# Editing a nanobody against a DUF1883 protein

The target was a DUF1883 domain-containing protein from Budvicia aquatica, possibly a single domain of it: MTHLHKRIHLYKGDNVEVSCTHECTVLLVDDVNYGRYRKDLKFNHVGGGGFFKELPVTLITPRDGQWNVVLFLSDIHRSSGHNESITVTPAGTPTPT

The starting nanobody, numbered sequentially along its chain rather than by an antibody scheme, was: QVQLVESGGGLVQAGGSLRLSCTASGYGYDIRRMAWYRQAPGKERELVAAININGIINYADSVKGRFTISRDNTKNTVSLQMDSLKPEDTAVYYCNAKVFNLILPRFEDFWGQGTQVTVSS

Computed backbone of the complex, before any changes:
């Protein structure tokens, strides 16, 4: 079941780190493909999304634009206590040493 | 994988009623649409009724006003109430589910094995 959707402006190379207590499916989709998903149509996702047994995971933004980070939980975990988080780290930003 | 189990078919007199039920089970799937199709001998399978995750319902014209589809999301069960049955409603009725596979991920279709409905004059 779809359980978290966040629409975010991202830039090429941005890291989208997703954390979730339980196994989940994490997708990064543009607005066109999010619209297709909403209509139960075939759609594309990018940035290395998929089903993950171990989290956190990092998705890589392939180009500038409005993006949708979508998390799905299986029915068996929906009533369990859990937390999700989405953290974006800009590409090309030097980290302080 | 999703498994669909149909029940409620049988023999009934014209003008009578039957209620079909279909329960979906499986792990790693999000059920987006459930539907009933039917196939009479020598004919192509045709849509009878469908209900999607948003509660939008479609009926074939030949069954409007006589058939009612309903859904219980807590049990992943869809039912088809068939009233005012006619001999031309005689067919094998199939449950269909359109799902989103959470693992692959992609949309997929699953079918039940079918249940016979026979309407006698």

All structures and binding outcomes here came from computational prediction, and none was measured.

## CDR1 and the target around E23 and F51

The first step, G28→L in CDR1, was predicted to improve binding. Glycine, which has no side chain, had made no lasting contact with the target, whereas leucine reached the ring of target F51. Covering an exposed aromatic ring with a hydrophobic side chain was a plausible source of the gain. The L28 design became the parent, the best design so far and the base for further edits.

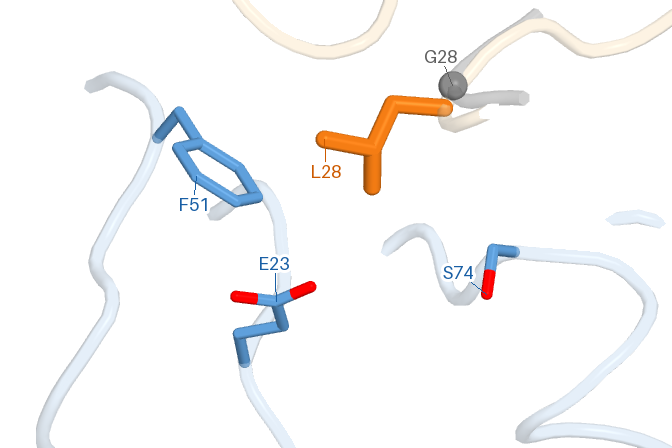
G28→L is shown with target E23, F51 and S74, with the old side chain in gray, the new one in orange and target residues in blue. The close-ups each come from a single predicted structure, whose polar contacts are dashed; the description keeps to bonds found in a majority of the models.

Next door, Y27→S left predicted binding about the same. The tyrosine had formed a hydrogen bond with target E23 and rested against target I76, and the short serine kept neither contact. Those interactions apparently contributed little, perhaps because an exposed hydrogen bond largely replaces bonds to water. The parent kept Y27.

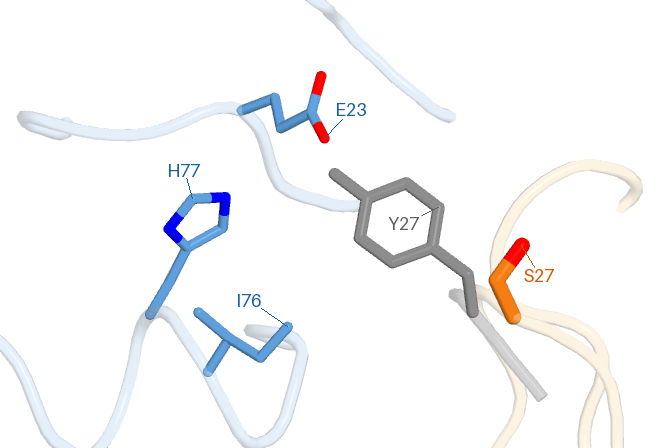
Y27→S is shown with target E23, I76 and H77.

The following step combined Y27→I, I53→P and K98→T, and was predicted to impair binding. I27 lost the hydrogen bond to target E23 and only grazed target I76. Position 53 in CDR2 had no stable target contact before or after, while T98 in CDR3 gave up the lysine's contact with target D40. Since serine had been tolerated at 27, the lost D40 contact or a proline-stiffened CDR2 seemed likelier causes, but neither was isolated. All three edits were dropped.

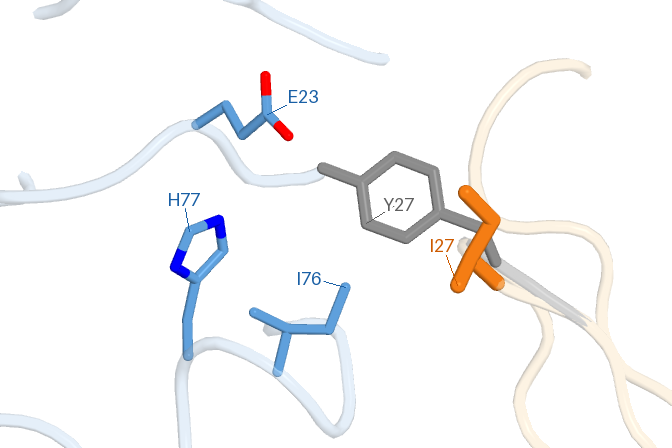
Y27→I is shown with target E23, I76 and H77.

In CDR3, I103→R was predicted to improve binding. Both the old and the new side chain lay against target F51, so the contacts did not explain the gain. Arginine can suit an exposed aromatic ring, laying its long stem or flat, charged tip against it while staying hydrated, but that was only a possibility here. R103 was carried forward.

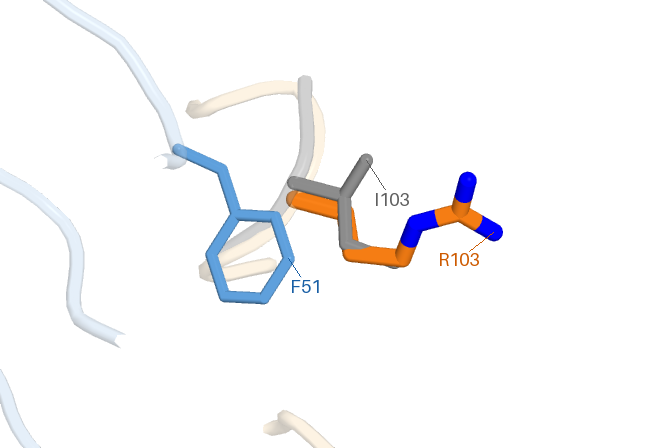
I103→R is shown with target F51.

Back in CDR1, D30→L made no appreciable difference to predicted binding. The aspartate had touched target M1, and the leucine met target F72 instead. Nearby, binder L102 shifted its contact from target L73 to S74. The edit seemed to exchange contacts of similar worth, and D30 stayed.

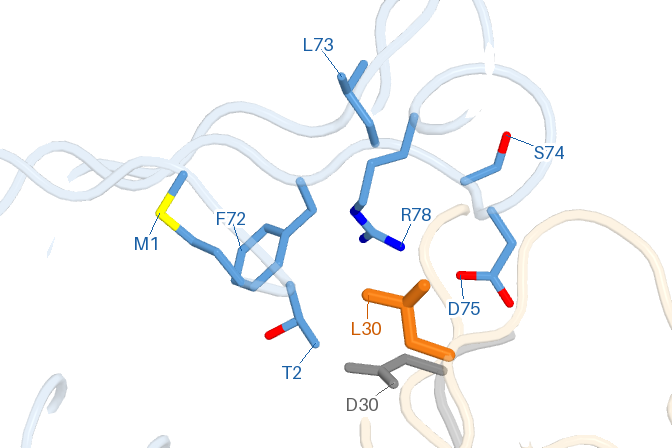
D30→L is shown with target M1, F72, L73, S74 and their neighbors.

## The patch around target Y37, D40 and F43

With F107→D in CDR3, binding was predicted to be severely impaired. The phenylalanine had nestled among target Y37, D40, L41 and F43, and with aspartate the nanobody could no longer be placed reliably on the target. The edit removed a large ring from a mostly hydrophobic patch and introduced a negative charge where the target already had D40. Either could have been costly. The parent retained F107.

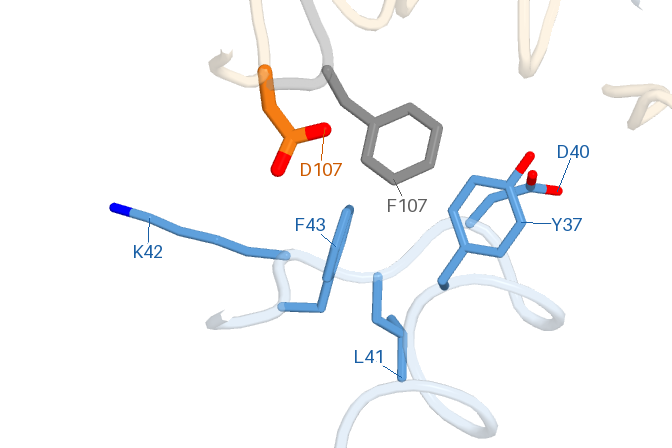
F107→D is shown with target Y37, D40, L41, K42 and F43.

R32→N, in CDR1, was predicted to impair binding. The arginine had made a salt bridge with target D40 and a hydrogen bond with target Y37; the shorter, neutral asparagine only brushed these residues and target M1.

The effects spread further. Binder Y27 lost its bond to target E23, L28 left target F51, and K98 lost its bond to the backbone of target D40. Binder L102 gained contact with target S74, and D30 formed a salt bridge with target R78 but also approached the like-charged target D75. In this parent, R32 may have helped hold CDR1 in position. The edit was not kept.

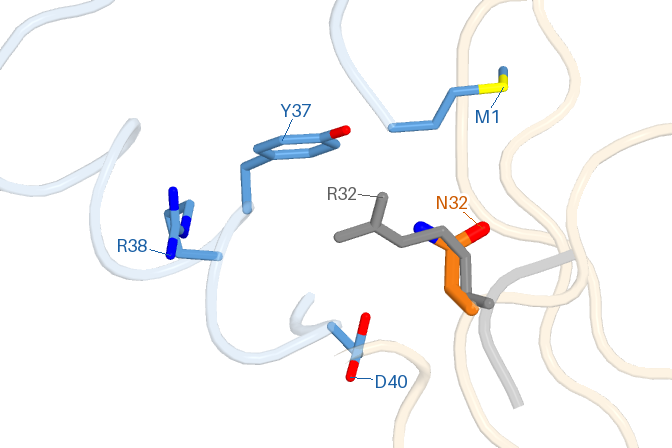
R32→N is shown with target M1, Y37, R38 and D40.

## The target's strands and neighboring loops

An improvement in binding was predicted for P105→I in CDR3. Proline had sat against T25 and L27 on one of the target's strands. Isoleucine preserved those contacts and extended to target F43, H45 and G50. Its branched hydrophobic side chain probably covered this surface more fully than the compact proline ring, though freeing the backbone could also have helped. This design became the parent.

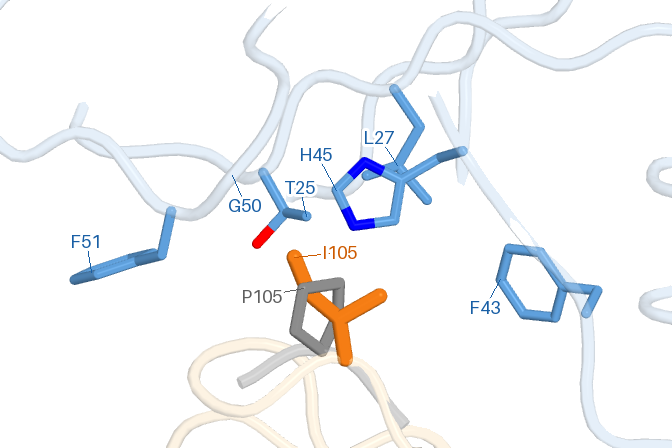
P105→I is shown with target T25, L27, F43, H45, G50 and F51.

D30→L was tried again on the new parent, and predicted binding was essentially unchanged. Here the aspartate made only glancing contact with target T2 and Y37. Leucine settled against target M1 and F72, and binder L102 picked up target S74. Added contact brought no evident benefit, suggesting that position 30 was peripheral. D30 remained.

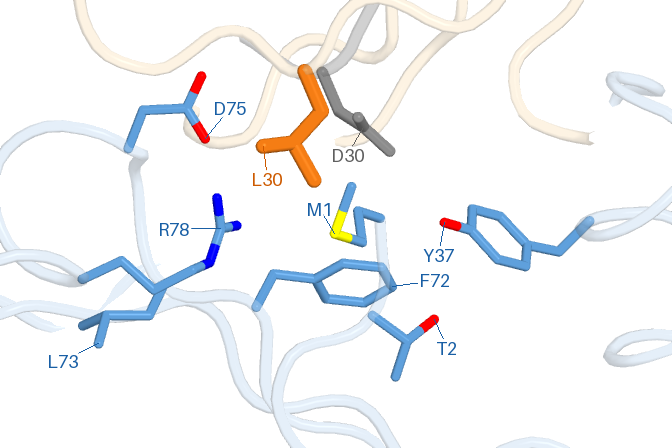
D30→L is shown with target M1, T2, Y37, F72 and nearby residues.

Together, Y27→F, R32→N and L102→I were predicted to improve binding. F27 lacked the hydroxyl that had bonded to target E23 and made no persistent contact. N32 again gave up the salt bridge with target D40 and the hydrogen bond with target Y37. In CDR3, I102 kept the leucine's backbone hydrogen bond to target T25 and its contact with target F72, while adding target L73 and S74.

Elsewhere, binder Y29 met target S74, R33 met target D40, and D30 moved near the like-charged target D75. Binder L28 lost target F51, and I105 lost target H45. A closer fit at 102, or R33 partly standing in for R32, might explain the result, but no single edit could be credited. All three were carried forward, including one that had been unfavorable alone in an earlier parent.

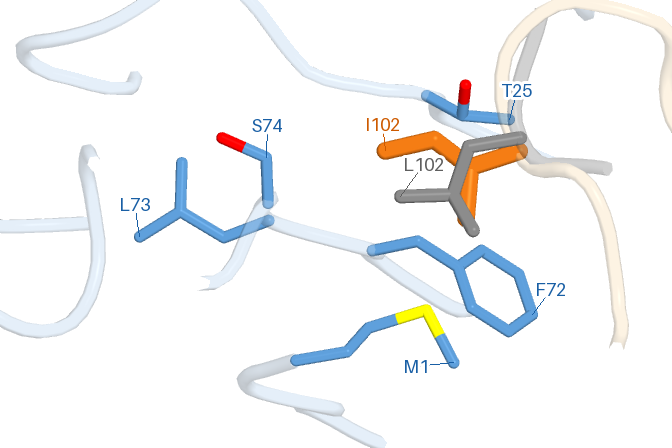
L102→I is shown with target M1, T25, F72, L73 and S74.

The reversal R103→I had little effect on predicted binding. In this parent, the arginine lay against target F51 and formed a salt bridge with target E23, but it was also close to the positive target K53. Isoleucine kept only the F51 contact, while binder I105 regained target H45. Attraction and repulsion may have roughly cancelled, and arginine's earlier advantage appeared to depend on the surrounding design. R103 stayed in the parent.

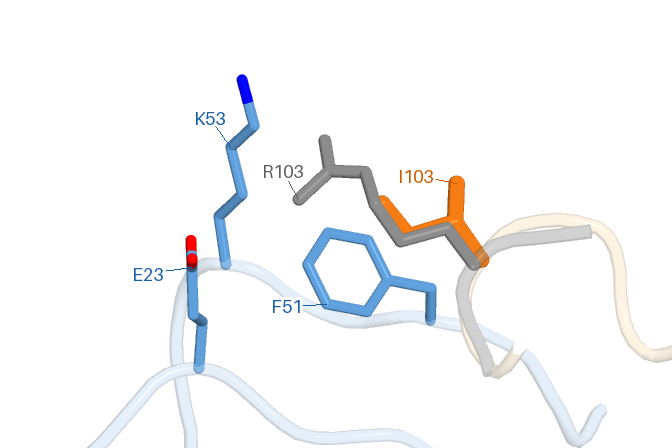
R103→I is shown with target E23, F51 and K53.

## CDR2, CDR3 and the target around its R38 helix

The CDR2 edit N54→P was predicted to impair binding greatly. Asparagine had rested against target R38 and hydrogen-bonded to both its backbone and its side chain. Proline still touched R38, but it has neither a polar side chain nor a backbone NH, and those bonds disappeared. Binder N52 also lost its close fit against target D40, and I56 lost target K39. Missing hydrogen bonds and a distorted loop could both have contributed. N54 was retained.

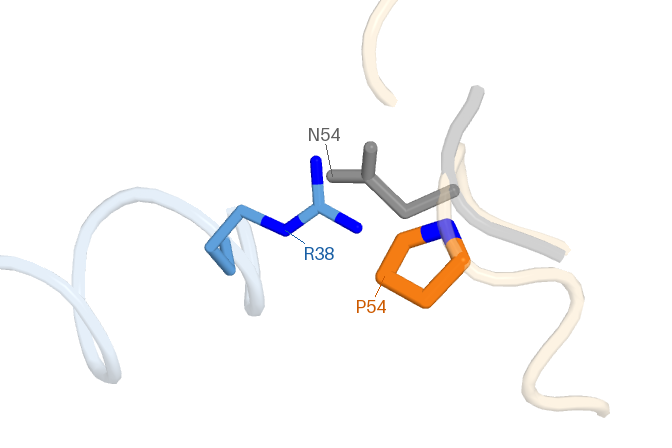
N54→P is shown with target R38.

Repeating F107→D on this parent was predicted to impair binding heavily. Aspartate held none of the ring's contacts with target Y37, D40, L41 and F43. In CDR2, N54 also lost its hold on the side chain of target R38. The edits accumulated since the earlier attempt did not compensate, which supported a role for F107 as an anchor. It stayed in place.

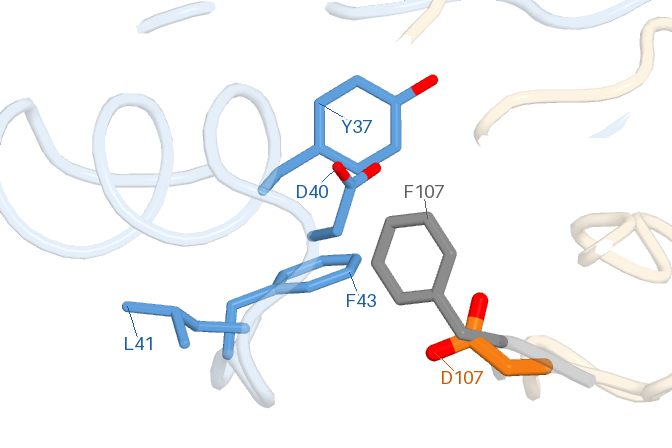
F107→D is shown with target Y37, D40, L41 and F43.

The next step made K98→R, I102→L and I105→P, and a large impairment of binding was predicted. R98 formed a hydrogen bond to the backbone of target D40, which the lysine had only skimmed. However, L102 lost target L73 and P105 lost target L27. Binder Y29 also left target S74, and N52 lost its bond to the backbone of target R38 and its close fit against D40. Poorer coverage of the strands would agree with the earlier result at 105, though the edits could not be separated. None was kept.

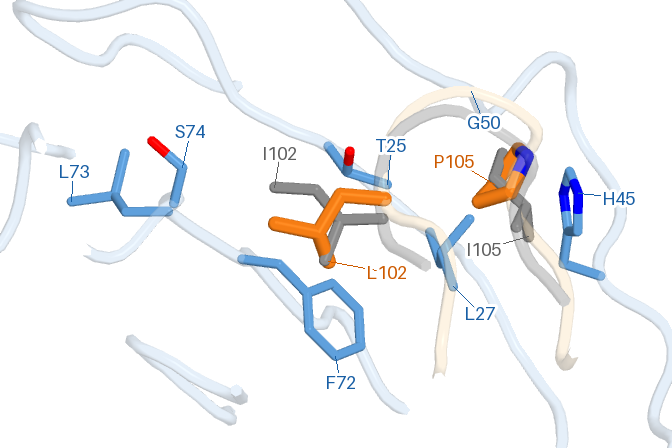
I102→L and I105→P are shown with target T25, L27, F72, L73 and their neighbors.

## CDR3 around target F72

F100→V was predicted to impair binding sharply. The phenylalanine had contacted the aromatic target residues Y37, F43 and F72, linking the helix side of the site to the strands. With valine, no dependable bound arrangement emerged. Hydrophobic character alone seemed insufficient, probably because valine lacked the reach and flat face needed to meet those rings. The parent kept F100.

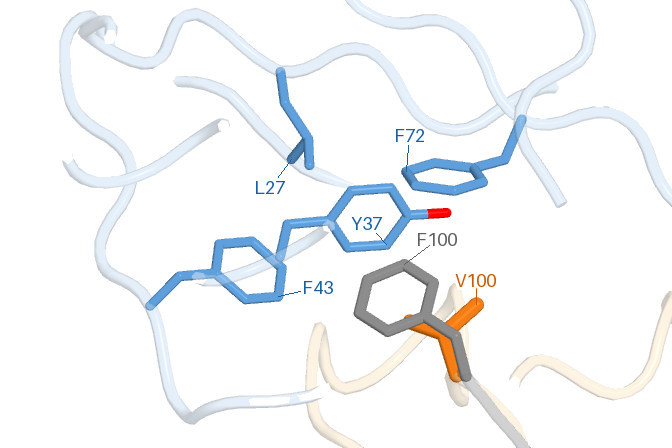
F100→V is shown with target L27, Y37, F43 and F72.

For I102→W, predicted binding stayed about level. Tryptophan preserved the backbone hydrogen bond to target T25 and the contacts with target F72 and L73. It spread over target C24, T25 and F51 but gave up S74. Binder Y29 also lost target S74, and R103 moved away from target K53. There appeared to be room for a large ring without any net reward, so I102 remained.

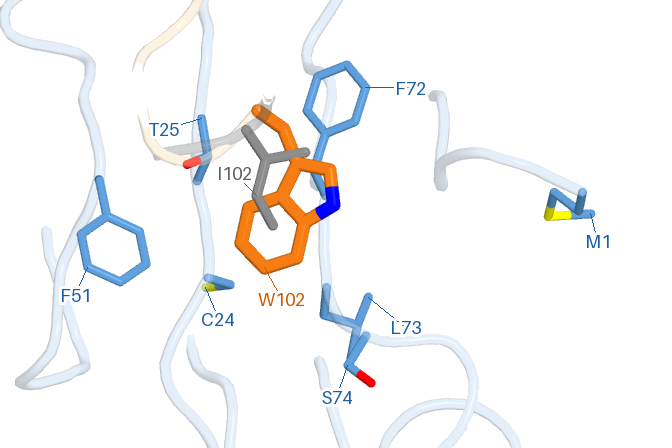
I102→W is shown with target C24, T25, F51, F72, L73 and their neighbors.

At the same position, I102→E was predicted to impair binding substantially. The backbone bond to target T25 and the contact with target F72 survived, but the contacts with L73 and S74 did not. Binder Y29 lost target S74 and I56 lost target K39, while R103 again drew away from target K53. Leucine, isoleucine and tryptophan had all been accommodated here, so the likely problem was a charged group shedding water against a hydrophobic surface. The edit was discarded.

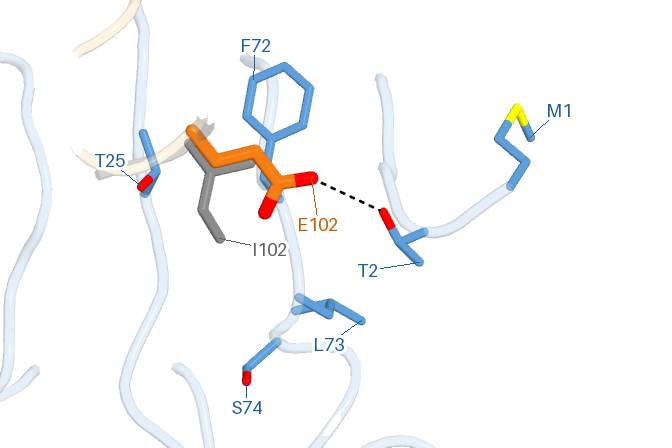
I102→E is shown with target T25, F72, L73, S74 and nearby residues.

## The interface as a whole

The best design carried Y27→F, G28→L, R32→N, L102→I, I103→R and P105→I. It was predicted to bind far better than the starting nanobody, with a confidently modelled interface.

Its sequence was: QVQLVESGGGLVQAGGSLRLSCTASGFLYDINRMAWYRQAPGKERELVAAININGIINYADSVKGRFTISRDNTKNTVSLQMDSLKPEDTAVYYCNAKVFNIRLIRFEDFWGQGTQVTVSS

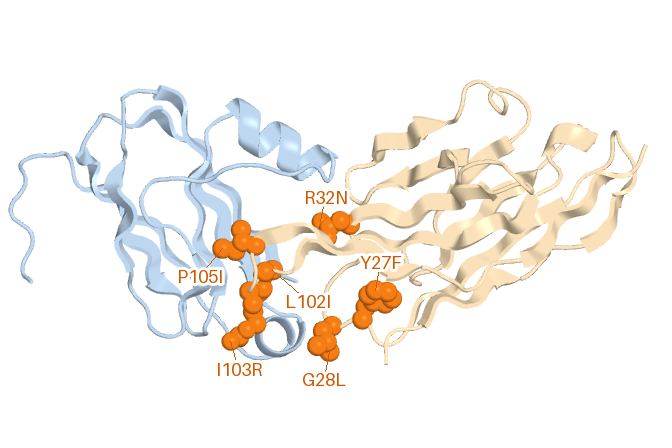
The whole final complex is shown with the target in pale blue, the binder in pale orange and the side chains that differ from the start as orange spheres.

The predictions favored a hydrophobic CDR3 built around two aromatic side chains: F100 against target Y37, F43 and F72, and F107 against target Y37, D40, L41 and F43. On the strands, they favored isoleucine over proline at binder position 105, covering target T25, L27 and G50. At 102 they favored a hydrophobic residue beside target F72 and L73, with its backbone bonded to target T25.

At the target's helix, the favored partners were polar. Binder N54 hydrogen-bonded to target R38, supported by N52, which bonded to the R38 backbone and to target D40. Binder positions 27 and 30 were more permissive, and 103 accepted arginine or isoleucine against target F51. The value of the edits at 32 and 103 appeared to depend on context, and L28 no longer reached target F51 in the best design.

The predictions argued most clearly against acidic side chains at binder positions 102 and 107, a small side chain in place of the ring at 100, and proline at 54.